# A nanobody against a DUF86 domain-containing protein

The binder covers a mostly helical surface of a DUF86 domain-containing protein from an unclassified Hoeflea. Exposed hydrophobic side chains lie there among acidic residues and arginines. The structures and outcomes described here all reflect how a computational model sees the interface, and none is an experimental measurement.

Target sequence: MIDDPYLADMMKSMLAWCEKAETIASYQQLDSFRVDEIRQLALAKVVEQIGETAGRMLERWPDWVKANQQLRLIDAYAMRNRLVHGYDRIDLEILFYTARETVPQLAAQLRTILGGFDDKS

Starting nanobody: QVQLVESGGGLVQAGGSLRLSCAASGSTLYIVEMGWYRQAPGKQREVVATSGGWDFKEYADSVKGRFTISRDNDKNTVDLQMNNLKPEDTADYYCRAIALDDDLEEYDYWGQGTQVTVSS

This is the structural model for those sequences.
């Protein structure tokens, strides 16, 4: 499935960002997140990096991305574009639920694909 | 290039309903957001509702609970179900799409608009 080690490395980088997002959001309720500016900035940066990595994958491996539409990498890139215009332009609720629901699904999918490539336990 | 065609506008009594529809057609772009904006006479154009990446939806406060946006990514269509319409909802309604080309450059497209008139 994954014959290109650069693609595998890019997916590992994305997974590492996903795991950071999960950690940042795991102790929060939406109301507490709304007043935690440090976590807001950290999460926005992490989600931005997930989207930046998605953009690089779209540019280098467009056929692979089309074959793996379940990953929704186009949506990740679109979110990065929204975040580049400034954090005050994004609804904090959207950012929070991206990290709590959408990103864990992406992480699980990445782990499945990478588990078929690596000998890691 | 993307073309946006709106439909569904018209005249309706206060308390009534309308459904606006917008279809995006054209070449090979990735449509990443679609939405509805409106402009009443003598006012600035304002956002009504958007449907963006990962299917997140946003609504203007003035329409929450009355309007519902829905998007079909396979057909590149976006609909706006407008319920419990009020005279202050009278405006030209415009479809907007944000798209990416093959180089991931972002483009902004607007429809020609459809008139909604809500009579008392």
């Amino acid at each position: 499935m994954i014959d290109d080690p650069y693609l595998a490395d890019m997916m590992k980088s994305m997974l590492a960002w996903c795991e950071k997002a999960e950690t940042i959001a795991s102790y929060q309720q939406l109301d507490s997140f709304r007043v935690d500016e440090i976590r807001q900035l950290a999460l926005a940066k992490v989600v931005e990096q997930i989207g930046e990595t998605a953009g690089r994958m779209l540019e280098r491996w467009p056929d692979w991305v089309k074959a793996n539409q379940q990953l929704r990498l186009i949506d990740a890139y679109a979110m990065r574009n929204r975040l580049v215009h400034g954090y005050d332009r994004i609804d904090l609720e959207i950012l929070f639920y991206t990290a709590r629901e959408t990103v864990p699904q992406l992480a699980a999918q990445l782990r499945t694909i990478l588990g078929g490539f690596d000998d890691k336990s | 290039q993307v073309q946006l065609v709106e439909s569904g506008g018209g005249l309706v009594q206060a308390g009534g309903s309308l459904r606006l529809s917008c279809a995006a057609s054209g070449s090979t772009l990735y449509i990443v957001e679609m939405g509805w904006y409106r402009q009443a006479p003598g006012k600035q154009r304002e956002v009504v509702a958007t449907s963006g990446g990962w299917d997140f939806k946003e609504y203007a406060d003035s329409v929450k609970g009355r309007f519902t946006i829905s998007r079909d990514n396979d057909k590149n269509t976006v609909d706006l179900q407008m319920n419990n319409l009020k005279p202050e909802d009278t405006a030209d309604y415009y479809c907007r799409a944000i798209a990416l080309d093959d180089d991931l450059e972002e483009y902004d497209y607007w429809g020609q608009g459809t008139q909604v008139t809500v009579s008392s």

Numbering runs sequentially along each chain, without an antibody numbering scheme. At the start, the binder's CDR1 loop rests on target Ile74 and Ala78. CDR2 spans the area from target Arg72 and Met79 to Ile94 and Thr102, while CDR3 lies against target Tyr77 and its neighbors. Each step mutates the incumbent, the best design so far, and is judged against it.

## CDR1 and its neighboring loops

Step 1 puts threonine in place of Val32 in CDR1 and leucine in place of Gly52 in CDR2, and the pair outperforms the starting design in silico. Thr32 sits against target Ala78, as valine did. Leu52 reaches target Arg82 from a position that had no stable contact, and binder Glu106 adds packing against target Asn81. Covering the arginine's aliphatic stem is a plausible source of the gain, though neither mutation is tested alone. This design becomes the incumbent.

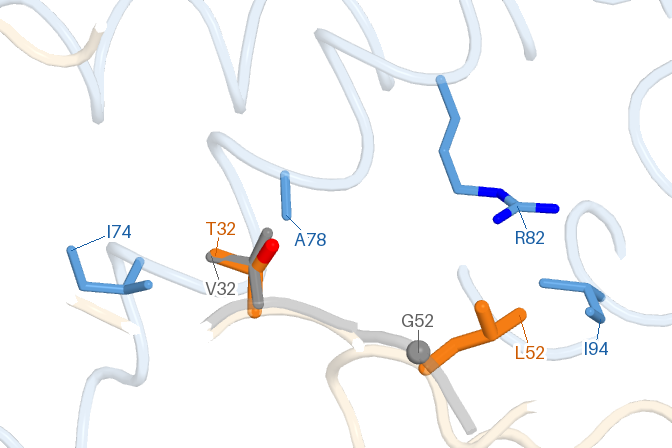
Threonine in place of Val32 and leucine in place of Gly52 near target Ile74, Ala78, Arg82 and Ile94, with old side chains gray, new ones orange and target residues blue. In every panel, a dashed line is a polar contact in that particular model; only those that persist from model to model count as bonds in the text.

In step 2, tryptophan in place of Tyr30 (CDR1), leucine in place of Phe56 (CDR2) and glutamine in place of Leu104 (CDR3) are predicted to be severely damaging. Trp30 extends beyond target Ile74 to Leu58 and Lys66, but Leu56 keeps only target Ile94, giving up Tyr97 and Thr98. Gln104 stays on target Tyr77 and hydrogen-bonds to the Gly55 backbone, while losing leucine's packing on Gly55, Leu58 and Glu59. The lost nonpolar contact may outweigh these additions.

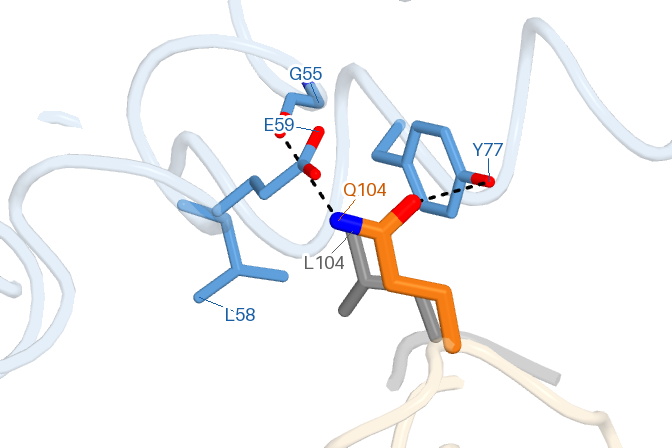
Glutamine in place of Leu104, with target Gly55, Leu58, Glu59 and Tyr77.

## CDR3 along target Tyr77

Glycine in place of Leu100 in CDR3, step 3, is predicted to be tolerated. Its contact with target Tyr77 disappears, as does the packing of binder Glu106 on target Asn81. Meanwhile, binder Leu29 and Tyr30 settle against target Leu58, and Leu29 also meets Pro62, which may compensate. A tie leaves the incumbent in place.

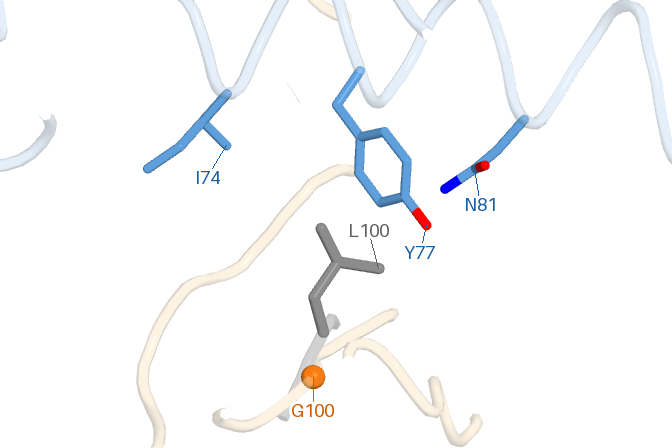
Glycine in place of Leu100, with target Ile74, Tyr77 and Asn81.

Step 4 combines leucine in place of Phe56 with leucine in place of Glu106 in CDR3, and is computed to be neutral. Leu56 again holds only target Ile94. Leu106 trades a hydrogen bond with target Asn81 for packing on Tyr77 and Ala78. CDR1 gains hydrogen bonds to target Asp75 as some packing elsewhere fades. The incumbent stays, and this tie suggests that Leu56 alone does not account for step 2.

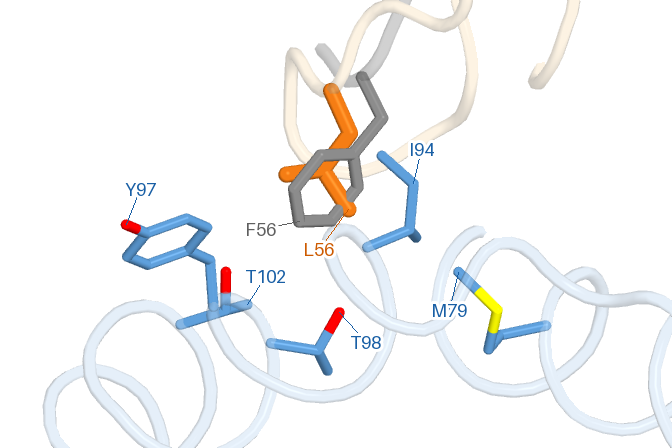
Leucine in place of Phe56, with target Met79, Ile94, Tyr97, Thr98 and Thr102.

With isoleucine in place of Leu52, glutamate in place of Phe56 and arginine in place of Leu104, step 5 underperforms badly in silico. Ile52 still meets target Arg82. Glu56 forms a salt bridge with that arginine but leaves target Tyr97 and Thr98. Arg104 pairs with target Glu52 and Glu59, yet loses Leu58 and approaches the like charge of Arg80. The binder shifts, and its Trp54 loses a backbone hydrogen bond to target Asp75. Exposed salt bridges compete with water and may repay little of the lost hydrophobic packing.

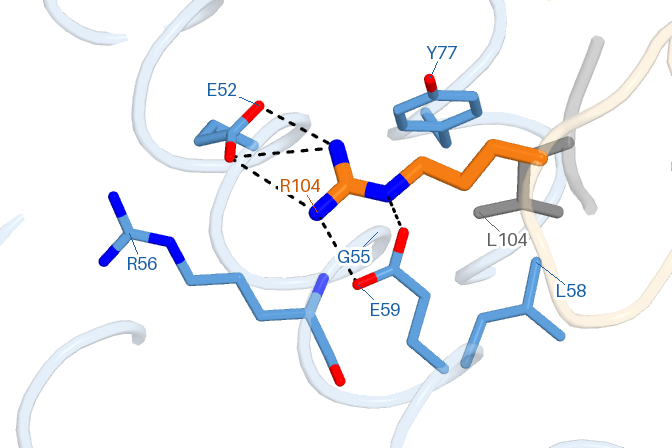
Arginine in place of Leu104, with target Glu52, Gly55, Leu58, Glu59 and Tyr77.

## CDR2 between target Arg72 and Arg82

Step 6, valine in place of Leu52 and threonine in place of Glu106, is computed to be unfavorable. Val52 retains target Arg82, but the short Thr106 has no lasting contact where glutamate bonded to target Asn81. Binder Trp54 exchanges its backbone hydrogen bond to target Asp75 for a bond to the Arg72 backbone. New salt bridges to target Asp75 and Lys66 apparently do not offset the losses.

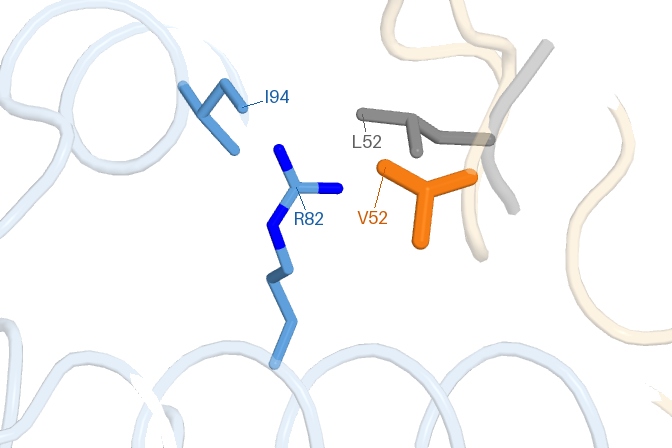
Valine in place of Leu52, with target Arg82 and Ile94.

Step 7 sets methionine in place of Trp54 and glycine in place of Glu58, both in CDR2, and underperforms in silico. The tryptophan spread across target Arg72, Asp75, Ala76, Met79, Thr98 and Thr102, whereas methionine touches only Arg72. Gly58 forfeits the salt bridge to target Arg82 and merely grazes Ile90 and Ile94. The binder moves, taking its Leu52 off Arg82. A flexible chain probably substitutes poorly for a broad ring, although the glycine may share the blame.

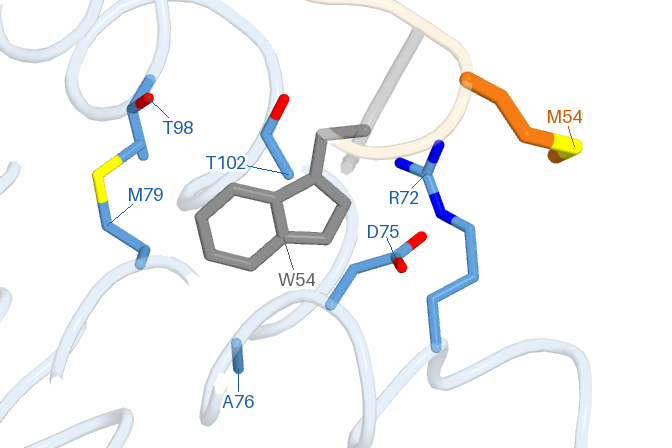
Methionine in place of Trp54, with target Arg72, Asp75, Ala76, Met79, Thr98 and Thr102.

Aspartate in place of Glu33 in CDR1 and tryptophan in place of Glu58 make step 8, which is predicted to be tolerated, without displacing the incumbent. Asp33 preserves a salt bridge to target Arg82, though it lies near acidic Asp88. Trp58 keeps target Ile94 and sheds both its predecessor's bridge to Arg82 and its closeness to Asp91. Losing an attraction and a repulsion together may roughly cancel.

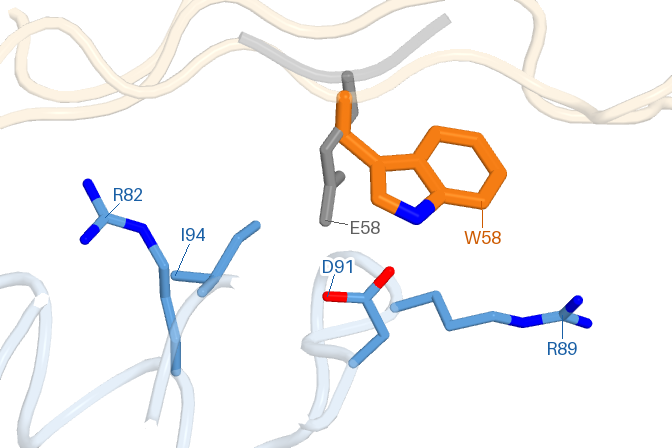
Tryptophan in place of Glu58, with target Arg82, Arg89, Asp91 and Ile94.

Step 9 brings glutamate in place of Trp54, glutamine in place of Asp55 in CDR2 and asparagine in place of Leu104, and is computed to be strongly unfavorable. The model cannot place this binder reliably, so its contacts are unknown. The mutations remove the broad ring, the charge paired with target Arg72 and the leucine lying on target Leu58 and Tyr77. Weakening both loops at once may leave too little to fix an orientation.

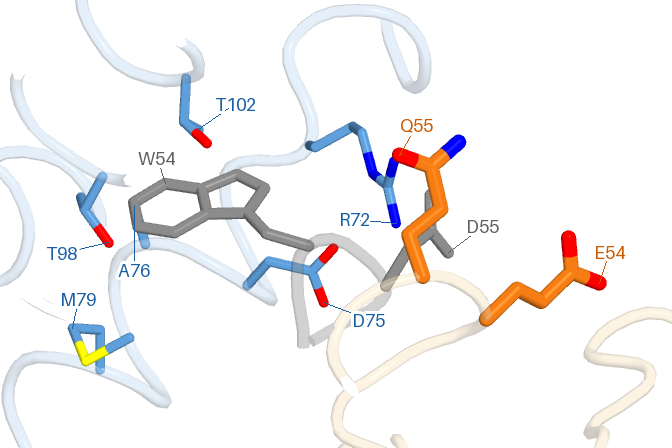
Glutamate in place of Trp54 and glutamine in place of Asp55, laid onto the incumbent's pose near target Arg72, Asp75 and Met79.

## The patches at target Ala78 and Ile94

Step 10 has leucine in place of Glu58, glutamate in place of Asp102 in CDR3 and phenylalanine in place of Glu106, a set predicted to be advantageous. Leu58 packs against target Asp91 and Ile94, giving up the Arg82 salt bridge but also the acid-to-acid approach. Phe106 replaces the hydrogen bond to target Asn81 with a ring covering Tyr77, Ala78 and Asn81. Position 102 makes no persistent contact before or after, and binder Leu104 slips off target Gly55. Added nonpolar coverage is the likeliest explanation, but credit cannot be divided. All three mutations pass into the new incumbent.

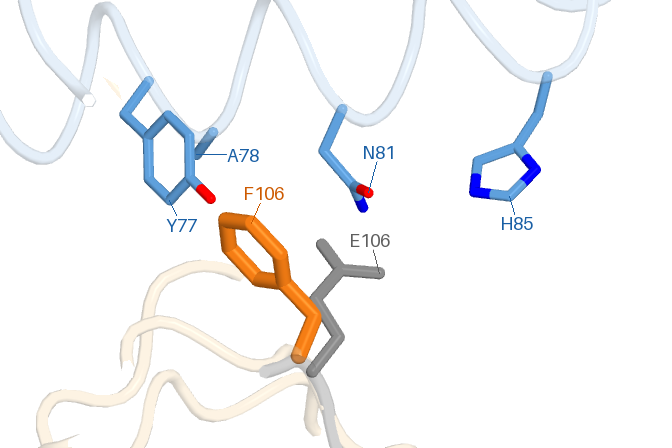
Phenylalanine in place of Glu106, with target Tyr77, Ala78, Asn81 and His85.

Phenylalanine in place of Trp54, alone in step 11, is computed to be neutral, so tryptophan remains. The smaller ring lets go of target Met79 and Thr98 but holds Arg72, Asp75, Ala76 and Thr102, along with the backbone hydrogen bond to Asp75. That part of the footprint seems sufficient.

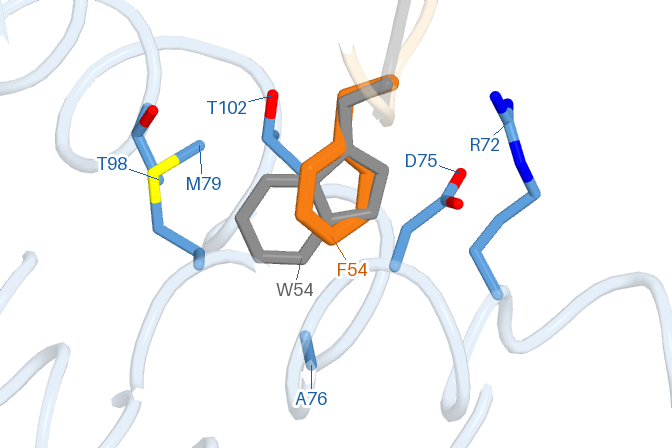
Phenylalanine in place of Trp54, with target Arg72, Asp75, Ala76, Met79, Thr98 and Thr102.

Step 12 places valine in place of Gly53, asparagine in place of Phe56 and proline in place of Leu58, all in CDR2, and matches the incumbent in silico without replacing it. Glycine only brushed target Asp75, while Val53 packs on both Asp75 and Met79. Asn56 loses target Met79, Tyr97 and Thr98, and Pro58 loses Asp91, leaving both on Ile94. A gain at 53 could be masking these losses.

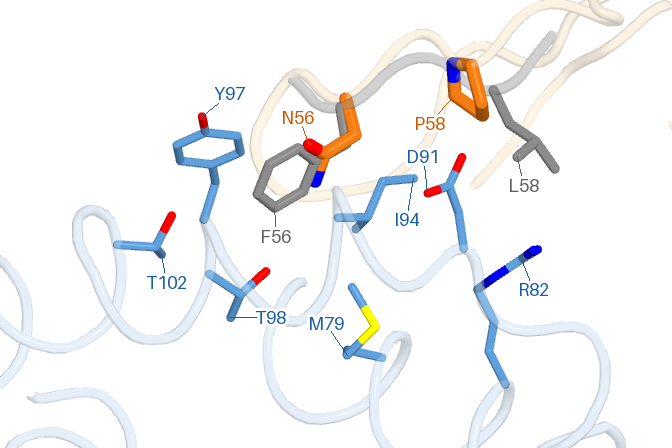
Asparagine in place of Phe56 and proline in place of Leu58, with target Met79, Asp91, Ile94, Tyr97 and Thr98.

For step 13, asparagine in place of Tyr30 and leucine in place of Phe56 are predicted to be tolerated, and neither is kept. Asn30 hardly reaches target Ile74, on which tyrosine rested, and Leu56 withdraws to target Ile94. Binder Leu52 now also meets Ile94, and binder Lys64 forms a salt bridge with target Glu93. Neither aromatic ring appears essential in this setting.

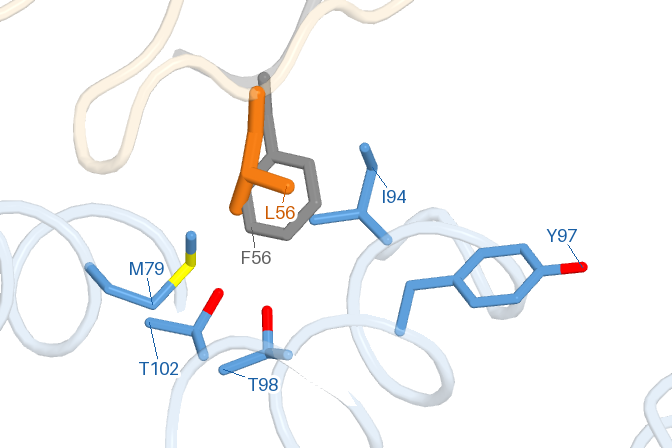
Leucine in place of Phe56, with target Met79, Ile94, Tyr97, Thr98 and Thr102.

## The helix from target Asp75 to Arg82

Step 14 pairs leucine in place of Trp54 with tryptophan in place of Leu104, and underperforms by a wide margin in silico. Leu54 keeps target Arg72, Asp75 and Thr102 but loses Ala76, Met79 and Thr98. Trp104 stays on target Leu58 and Glu59 and reaches Pro62 and Lys66. It no longer packs on Tyr77, although the incumbent's backbone hydrogen bond there survives. Binder Phe56 also leaves target Met79. Shape seems to matter as well as hydrophobicity, but either mutation could be responsible.

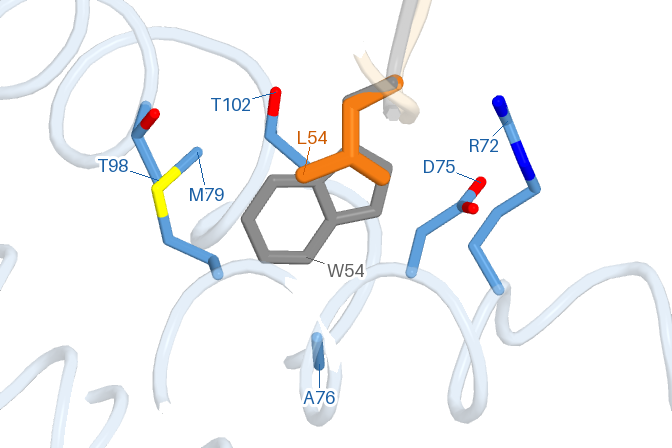
Leucine in place of Trp54, with target Arg72, Asp75, Ala76, Met79, Thr98 and Thr102.

In step 15, glutamate in place of Gly53 and tyrosine in place of Phe106 are predicted to be damaging. Glu53 gains packing on target Asp75, Ala78 and Met79 and a salt bridge to Arg82. Tyr106 hydrogen-bonds to target Asn81 but leaves Tyr77 and Ala78, and binder Leu104 loses its backbone bond to Tyr77. The cost may come from the displaced ring or from confining a carboxylate beside Asp75.

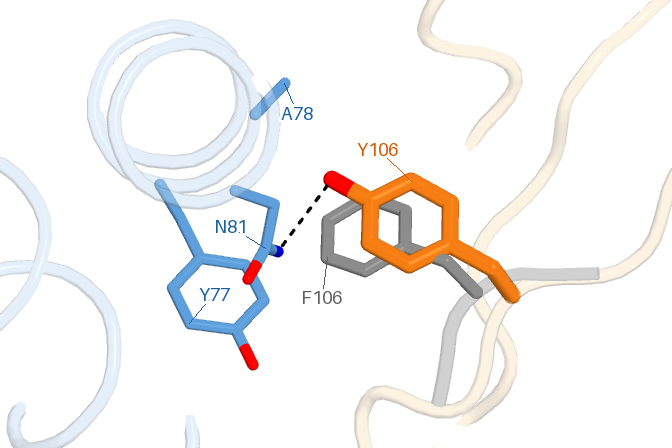
Tyrosine in place of Phe106, with target Tyr77, Ala78 and Asn81.

Proline in place of Trp54, valine in place of Phe56 and lysine in place of Leu58, step 16, are computed to be highly unfavorable. Pro54 touches only target Arg72 and loses the backbone hydrogen bond to Asp75, consistent with proline's lack of an amide hydrogen. Val56 keeps target Ile94 and Tyr97 but not Met79 or Thr98. Lys58 trades target Ile94 for a salt bridge to Asp91, and binder Leu104 stops packing on target Tyr77. Stripping both rings from CDR2 probably costs more than the charge pair returns.

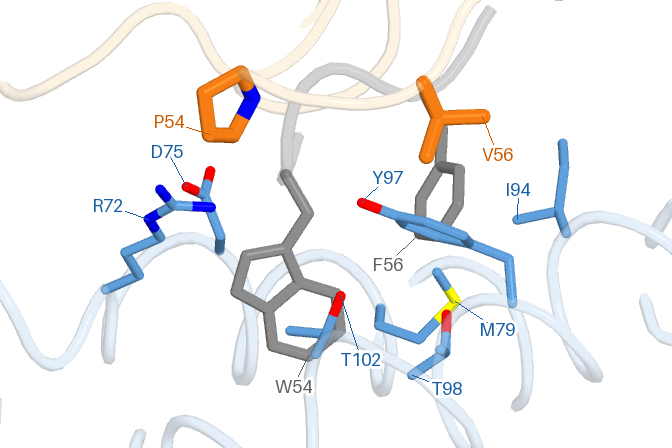
Proline in place of Trp54 and valine in place of Phe56, with target Arg72, Asp75, Met79, Ile94, Tyr97 and Thr98.

Step 17 is proline in place of Gly53, and it outperforms the incumbent in silico. Where glycine skimmed target Asp75, the ring packs against Asp75, Ala78 and Met79. With no other mutation present, the gain belongs to proline, which is kept. It plausibly fills the space without glutamate's charge and may also stiffen the loop.

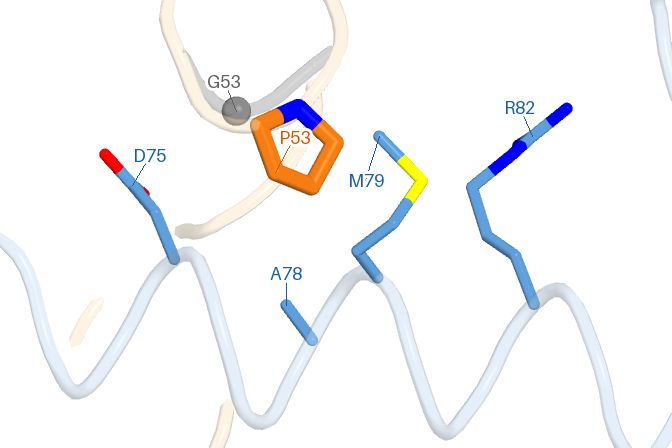
Proline in place of Gly53, with target Asp75, Ala78, Met79 and Arg82.

## The resulting interface

The step 17 design is the best overall. It far outperforms the start in silico, and its interface is modelled with confidence. It differs from the start at Thr32, Leu52, Pro53, Leu58, Glu102 and Phe106.

Final nanobody: QVQLVESGGGLVQAGGSLRLSCAASGSTLYITEMGWYRQAPGKQREVVATSLPWDFKLYADSVKGRFTISRDNDKNTVDLQMNNLKPEDTADYYCRAIALDEDLEFYDYWGQGTQVTVSS

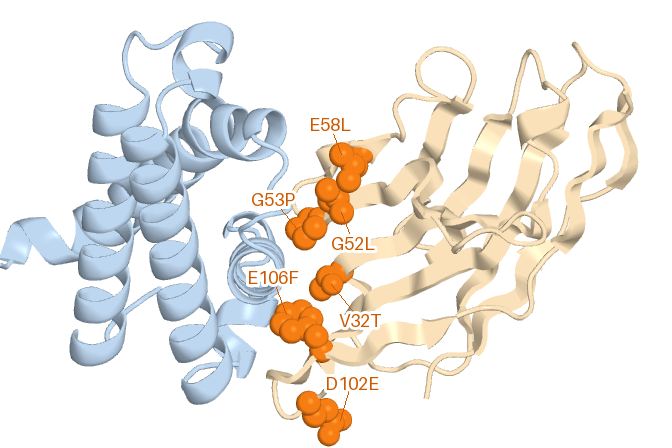
The whole final complex, with the target pale blue, the binder pale orange and side chains that differ from the start as orange spheres.

## What the target wants from a binder

The predictions favor close nonpolar packing on and around the helix from target Asp75 to Arg82. In CDR2, that means proline at binder position 53 and an aromatic ring at 54, with its backbone hydrogen bond to target Asp75 intact. Leucines at 52 and 58 cover target Arg82 and Ile94, while binder Glu33 and Asp55 pair with the target's arginines.

In CDR3, the predictions favor leucine at 104 and phenylalanine at 106, both against target Tyr77. Every variant replacing Leu104 is computed to be far worse, though each also carries other mutations. Binder positions 30, 56 and 100 accept some smaller side chains.

The modelled results argue against nonaromatic residues at 54, polar or bulky ones at 104, and surrendering hydrophobic contact for an extra salt bridge or hydrogen bond.